Engineer: The target is the regulatory protein RecX from Lachnospiraceae, possibly just one domain of it, and the binder is a nanobody.

Target sequence: MIVTKIEAATNAKYKVYIDGEYAFILYKKELSRYHIAAGQELEEGVWQKIRTEVIGKRAKLRALHLLNDMGRTEAQLRQKLERDGYTTDVVEEAVSYVKSFGYINDENYARIYIDNRKNRKSRKEIFANLLQKGIDREVVERVFEECYEGEDARKAIAQILKKKHYDPETADRKETQKILGYLSRKGFGYEDIFSVSEMLDIYDKTV

Starting design: QVQLVESGGGLVQPGRSLRLSCAASGYDADILLYAWYRQAPGKQRELVASIISNVRANYADSVKGRFTISRDNGKNTVYLQMNSLKPEDTAVYYCNVFSDDYWGQGTQVTVSS

Structure prediction before any mutation:
Amino acid sequence: MIVTKIEAATNAKYKVYIDGEYAFILYKKELSRYHIAAGQELEEGVWQKIRTEVIGKRAKLRALHLLNDMGRTEAQLRQKLERDGYTTDVVEEAVSYVKSFGYINDENYARIYIDNRKNRKSRKEIFANLLQKGIDREVVERVFEECYEGEDARKAIAQILKKKHYDPETADRKETQKILGYLSRKGFGYEDIFSVSEMLDIYDKTV
Amino acid sequence: QVQLVESGGGLVQPGRSLRLSCAASGYDADILLYAWYRQAPGKQRELVASIISNVRANYADSVKGRFTISRDNGKNTVYLQMNSLKPEDTAVYYCNVFSDDYWGQGTQVTVSS
């Protein structure tokens, strides 16, 4: 196989192309160490050594570092590694490696995400956000059955009313209709909205 | 030269405790991941516990609630506190830091009446 192009990505990092295709990023010292230069033949054994001992190990270390900073979904980790310039096969190896230690678990991620937001946000909004983070719908549905209750939705509504400075004693019909519409657009169910309205005497103002 | 030295193994009765230590030397950078593995005679080496940073520990199901992994980054040392030991925990225990290439000699743990 032939090194066809070496393209500087930064002062320290170089994109290496082999047989016309992007292969990996190497540092300047690694180019020297493995004698990587445009137009040179690259032996299969050297390529395998670079792929496994340099690139594969680096991707695994990067995956661990990313997870040490914060929890991530499997999809988020894959995307970060792809953005760092790792090829699909390298990304799969790194993800499998960190999964073997239990540091990626989308079910646990969803559980924590819901618990931290269930008193401030609707089920519908939290659900949509978890899907957007790349977690399977079935996993999200299962975790919601465990973690999100009607009391949580009502607490979230009450908190929104307080932040909006909604006063049931002074609000007129138009103000009340506006806040109910807002809550509906935020994904709260009518039954939960109505339950909180009755506790705050909101219903009396609308009659 | 990179070295991993396990210690703290021994012979103990069921239900007792041991604390394993592993000192890592020869590393140029901070160690991100420590892991403990064990290997019983005739069996494959299995993951027991791992720790990323000082905070994110994970455990094999067979040891959850009984074993605790911890680390001292100032000493480049990882510990395994093993409580409520069972005969099934009998094995050679190895520490590992990120990479299959670096293994210590291990420390024998024997749990027997």

How does it sit?

Analyst: All structures and binding effects here are model predictions, not experimental findings. Numbering runs sequentially along each chain, with no antibody scheme.

The binder covers a helical patch and adjoining loops. In CDR1, Leu32 rests on the target's Leu64, His65 and Asn68, and Leu33 on its Leu64, Phe101 and Tyr103. Framework Leu47 also meets target Phe101. CDR2 hydrogen-bonds to the target's Leu67, Phe101 and Tyr103, while Phe98 in CDR3 lies against its Lys57, Lys60, Leu61, Leu64 and Tyr97.

Engineer: Does changing isoleucine 52 to threonine and arginine 56 to lysine impair binding?

Analyst: Yes, predicted binding is impaired, so the starting design remains the current lead. Ile52 packs against the target's Leu64, Asn68 and Tyr103. Threonine hydrogen-bonds to Asn68 but gives up Leu64 and the backbone bond to Tyr103. Lys56 loses arginine's bond to the backbone of target Leu67. Less nonpolar cover or shorter reach could each explain the decline.

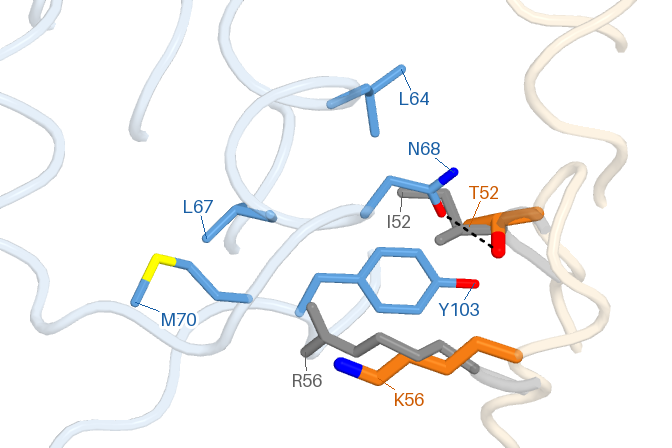
Isoleucine 52 to threonine and arginine 56 to lysine near target Leu64, Leu67, Asn68 and Tyr103, with old side chains gray, new ones orange and target residues blue. The close-ups each come from a single predicted structure, whose polar contacts are dashed; the text goes by what most predictions agree on, which may be fewer bonds.

Engineer: Predict the consequence of isoleucine 52 to leucine alone for target engagement.

Analyst: Probably stronger engagement, and this becomes the current lead. Leucine keeps the same packing on the target's Leu64, Asn68 and Tyr103, and the backbone bond to Tyr103. The contacts don't explain the gain, though moving the branch farther from the backbone may ease the fit.

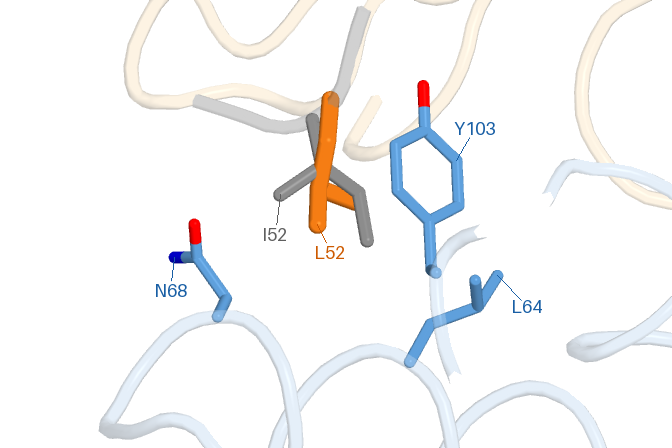
Isoleucine 52 to leucine beside target Leu64, Asn68 and Tyr103.

Engineer: Can I order serine 50 to tyrosine with serine 99 to glycine without worrying about losing binding?

Analyst: No, predicted binding drops sharply, and we keep the current lead. Ser50 sits against target Phe101 and hydrogen-bonds to Tyr103, while Ser99's backbone bonds to target Tyr97. The variant has no reliable placement on the target. A large ring may crowd the space serine fills, but this step can't separate the substitutions.

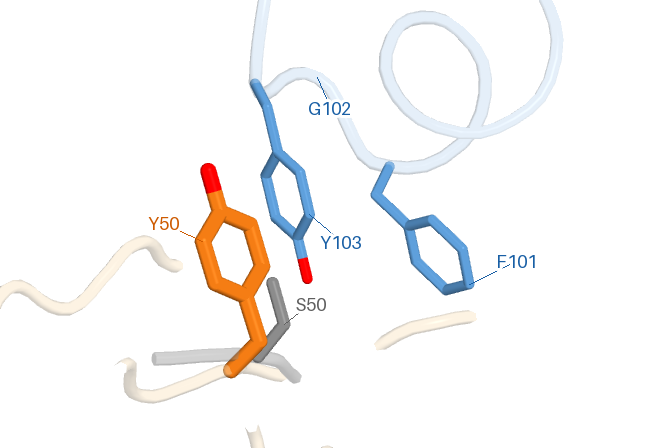
Serine 50 to tyrosine near target Phe101, Gly102 and Tyr103.

Engineer: Does phenylalanine 98 to tyrosine impair binding?

Analyst: No, binding is predicted to stay about the same, and the current lead stands. Of phenylalanine's broad contact with the target helices, tyrosine retains only Leu61. That this costs so little suggests the exact packing here isn't critical.

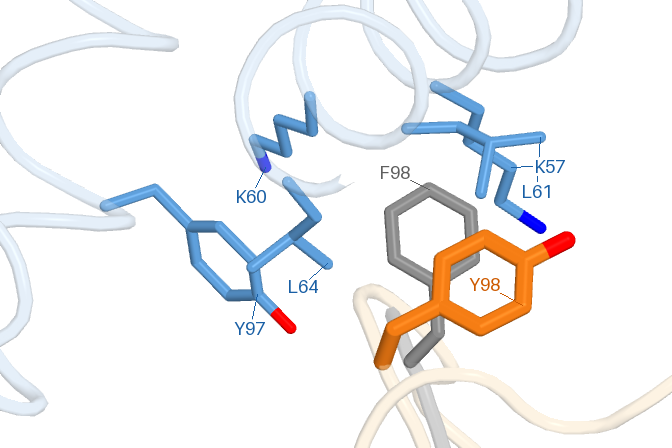
Phenylalanine 98 to tyrosine with target Lys57, Lys60, Leu61, Leu64 and Tyr97.

Engineer: What would leucine 33 to tyrosine plus serine 99 to asparagine do to engagement?

Analyst: Probably weaken it greatly, so neither is kept. Leu33 nestles among the target's Leu64, Phe101 and Tyr103, and Ser99 bonds to its Tyr97. Afterward the model can't settle on a binding position. Tyrosine may be too bulky and polar for that hydrophobic cluster, though asparagine could contribute.

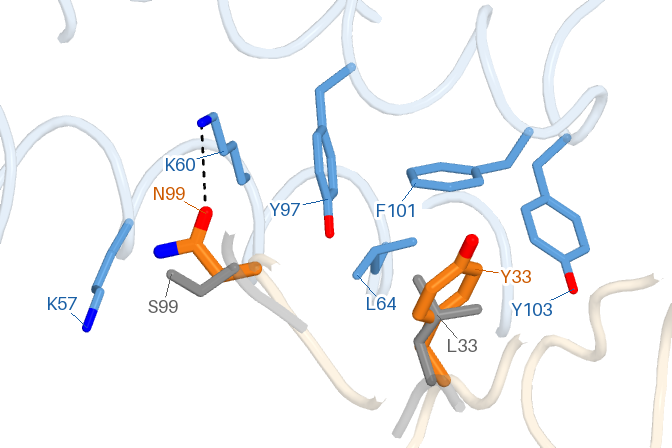
Leucine 33 to tyrosine and serine 99 to asparagine near target Leu64, Tyr97, Phe101 and Tyr103.

Engineer: Is it safe to order leucine 33 to proline with arginine 56 to tyrosine?

Analyst: No, binding likely falls a long way, and the current lead stays. The binder again lacks a dependable docking position. Proline shortens the side chain facing the hydrophobic cluster and constrains the backbone, while tyrosine puts a rigid ring where flexible Arg56 lies along target Tyr103. Either could be responsible.

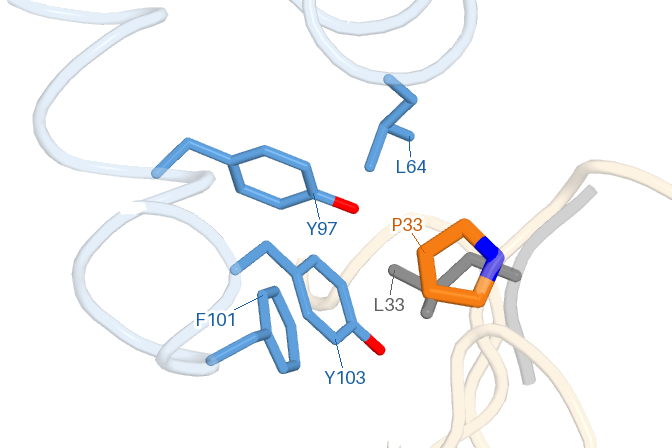
Leucine 33 to proline near target Leu64, Tyr97, Phe101 and Tyr103.

Engineer: Does leucine 32 to isoleucine hurt binding?

Analyst: No, it improves predicted binding and joins Leu52 in the current lead. Isoleucine keeps the target's Leu64, His65 and Asn68 and also reaches its Leu61. The binder's Asn54 now leans on Asn68 too. The different branching seems to cover the helix's nonpolar face better.

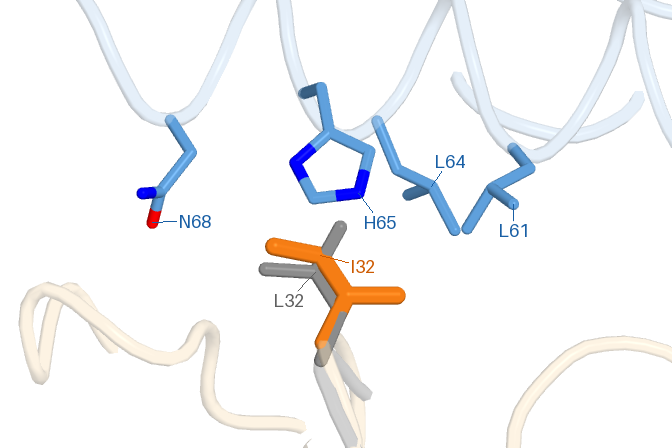
Leucine 32 to isoleucine against target Leu61, Leu64, His65 and Asn68.

Engineer: Predict the effect of serine 50 to glycine together with leucine 52 to histidine.

Analyst: Probably much weaker engagement, so we discard both. Glycine only grazes the target's Phe101 and Tyr103, losing serine's hydrogen bonds. Histidine stays against Tyr103, as leucine does, and adds bonds to it and to the backbone of target Leu64. However, the binder's Ile51 loses its backbone bond to Tyr103, and Ile32 and Asn54 lose contacts with target Asn68. The new bonds apparently can't offset this wider loosening.

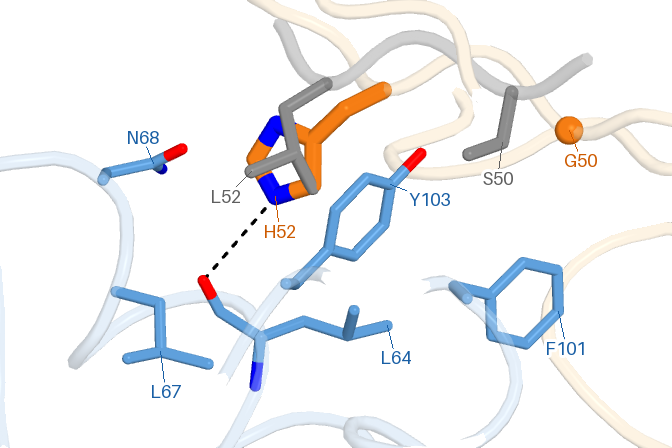
Serine 50 to glycine and leucine 52 to histidine near target Leu64, Asn68, Phe101 and Tyr103.

Engineer: Can I order tyrosine 34 to methionine with asparagine 54 to serine and keep binding?

Analyst: Yes, binding should improve, and both enter the current lead. Neither residue at 34 touches the target consistently. Ser54 preserves asparagine's hydrogen bonds to target Asn68 with a smaller side chain. The binder's Arg56 trades a bond to the target backbone at Tyr103 for one at Met70, Asn58 gains target Gly102, and Leu33 loses Tyr103. The loops may settle more favorably, but neither substitution can be credited alone.

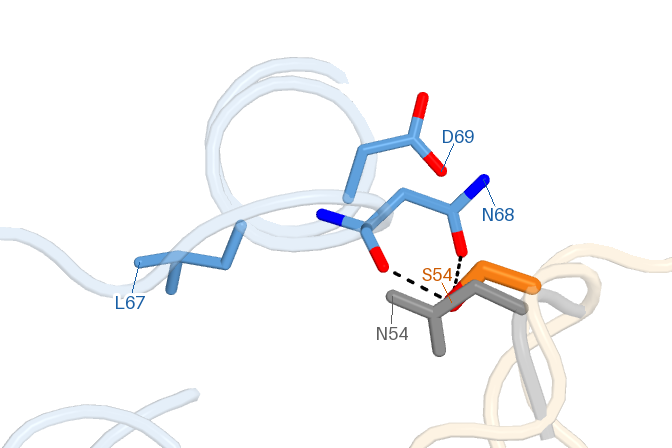
Asparagine 54 to serine beside target Leu67, Asn68 and Asp69.

Engineer: Does leucine 33 to isoleucine with serine 54 to tyrosine impair binding?

Analyst: Yes, predicted binding is severely impaired, and the current lead is unchanged. Ile33 keeps the target's Leu64 and Phe101 and adds Tyr103. Tyr54, though, has no lasting target contact, and the bonds from both 54 and neighboring Ser53 to target Asn68 disappear. Ile51 loses its backbone bond as well, despite new contacts from Leu52 and Phe98. I suspect the ring is too large for this polar turn, although isoleucine isn't cleared.

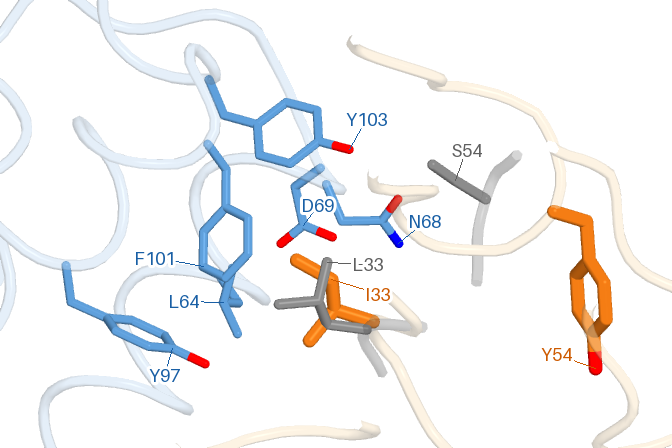
Leucine 33 to isoleucine and serine 54 to tyrosine near target Leu64, Asn68, Phe101 and Tyr103.

Engineer: What do you predict for isoleucine 32 to arginine plus alanine 57 to isoleucine?

Analyst: Probably far weaker engagement, so neither carries forward. Arginine exchanges isoleucine's packing along the helix for a hydrogen bond to target His65. Ala57 only brushes target Tyr103, and Ile57 makes no regular contact. Other packing shifts, and the binder's Ser50 and Ser53 lose backbone bonds. A charged side chain plausibly suits this leucine-lined surface poorly, but 57 may matter too.

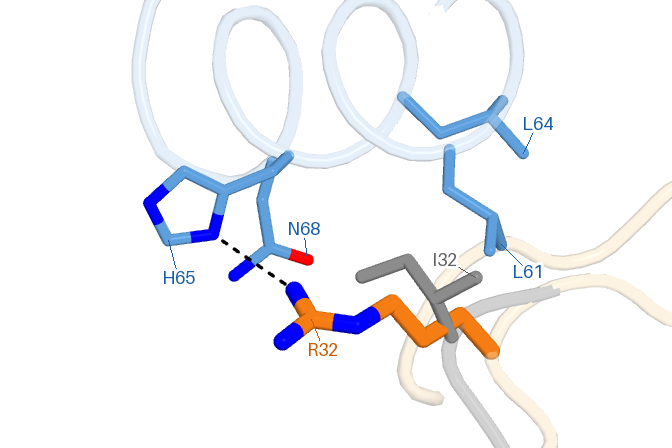
Isoleucine 32 to arginine near target Leu61, Leu64, His65 and Asn68.

Engineer: Could I order valine 55 to glycine with asparagine 58 to threonine without losing binding?

Analyst: Yes, binding should improve, and the pair joins the current lead. Position 55 stays clear of the target either way. Thr58 keeps asparagine's packing on the target's Gly102 and Tyr103, and adds packing on Phe101 and a bond to its backbone. The binder's Leu33 and Arg56 also recover their lost Tyr103 contacts. Threonine's hydroxyl and methyl seem suited to exposed backbone beside aromatic rings, while glycine may relax the turn.

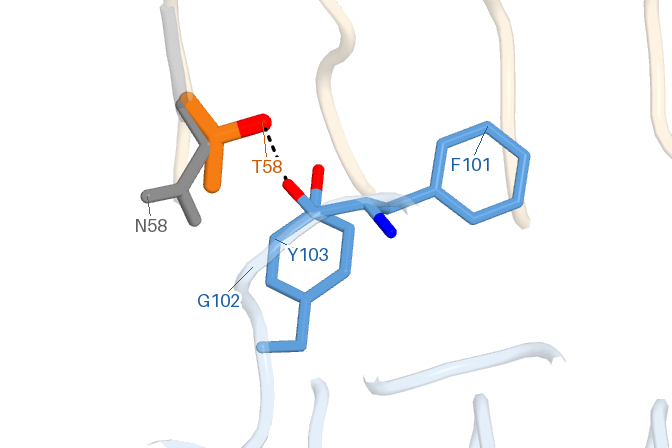
Asparagine 58 to threonine beside target Phe101, Gly102 and Tyr103.

Engineer: Does isoleucine 51 to aspartate with serine 53 to glycine weaken binding?

Analyst: Yes, predicted binding declines, and we stay with the current lead. Asp51 loses the backbone bond to target Tyr103, and Gly53 loses serine's bonds to target Asn68. Leu52 gains contacts, but Ile32 and Ser54 shed some. Glycine has no hydroxyl to offer, and a charge at 51 may disturb the strand that presents the backbone.

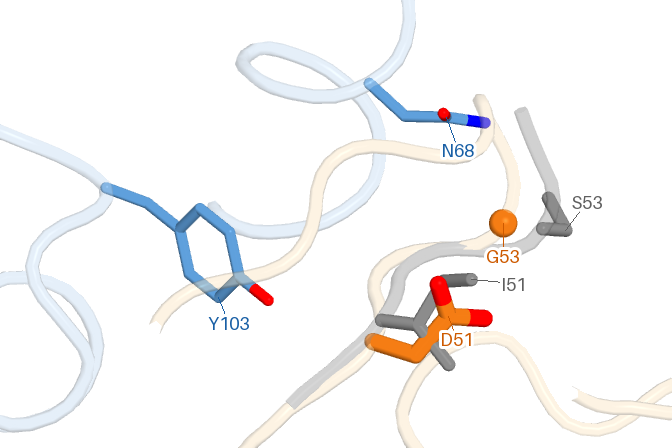
Isoleucine 51 to aspartate and serine 53 to glycine near target Asn68 and Tyr103.

Engineer: Predict the consequence of phenylalanine 98 to tryptophan with aspartate 101 to asparagine.

Analyst: Probably no real change in engagement, so the current lead holds. Tryptophan keeps the target's Lys57, Leu61 and Leu64 but lets go of Lys60 and Tyr97. The binder's residue 101 has no sustained target contact in either form. Position 98 appears to have room for a larger ring, with no evident benefit.

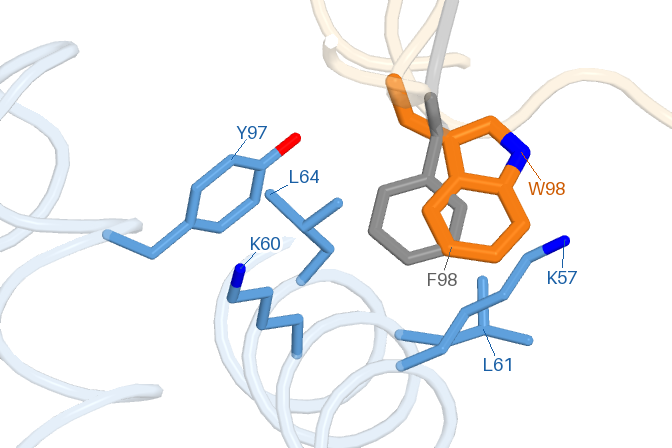
Phenylalanine 98 to tryptophan with target Lys57, Lys60, Leu61, Leu64 and Tyr97.

Engineer: Can I order phenylalanine 98 to histidine with serine 99 to glycine without worry?

Analyst: Yes, binding should hold roughly steady, though the current lead isn't replaced. Histidine packs only on target Leu61 and adds a backbone bond to Tyr97. Position 99 makes only glancing contact before and after, and the binder's Ile32, Ser50 and Ser54 lose some packing. Since Gly99 is tolerated here, Tyr50 looks the likelier cause of their earlier joint collapse.

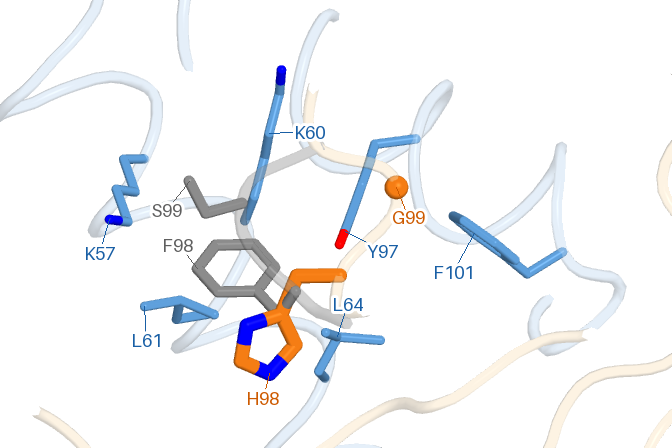
Phenylalanine 98 to histidine and serine 99 to glycine near target Lys57, Leu61, Tyr97 and Phe101.

Engineer: Which design is best overall?

Analyst: The current lead, carrying Ile32, Met34, Leu52, Ser54, Gly55 and Thr58. Its interface is confidently modelled, and it is predicted to bind far better than the starting design.

Final design: QVQLVESGGGLVQPGRSLRLSCAASGYDADIILMAWYRQAPGKQRELVASILSSGRATYADSVKGRFTISRDNGKNTVYLQMNSLKPEDTAVYYCNVFSDDYWGQGTQVTVSS

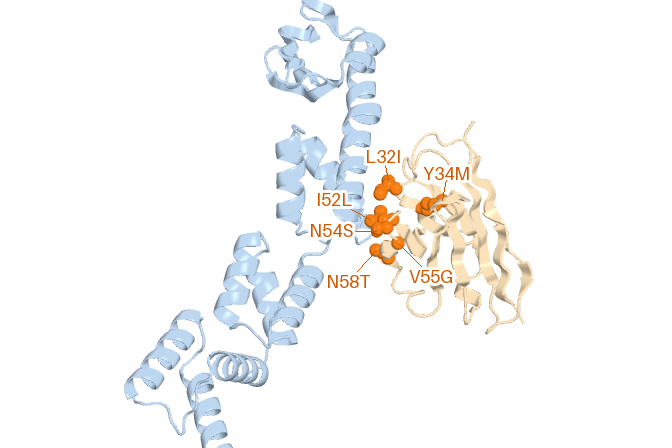
The whole final complex, with the target pale blue, the binder pale orange and side chains that differ from the start as orange spheres.

Engineer: So what does this target want from a binder?

Analyst: The predictions favor medium-sized aliphatic side chains over the target's Leu61, Leu64, Phe101 and Tyr103: isoleucine at binder position 32, and leucine at 33 and 52. They favor small hydroxyl-bearing residues for hydrogen bonding, with Ser50 at target Tyr103, Ser53 and Ser54 at Asn68, and Thr58 at the Phe101 backbone. Ile51 and Arg56 are worth keeping for their bonds to the target's loops, while 98 accepts several different rings.

They disfavor bulky rings at 33, 50 and 54, proline at 33, polar or charged replacements at 32, 51 and 52, and glycine at 50 or 53. Those warnings all come from paired substitutions, so each is less certain than the gains from Ile32 and Leu52, which appear in isolation.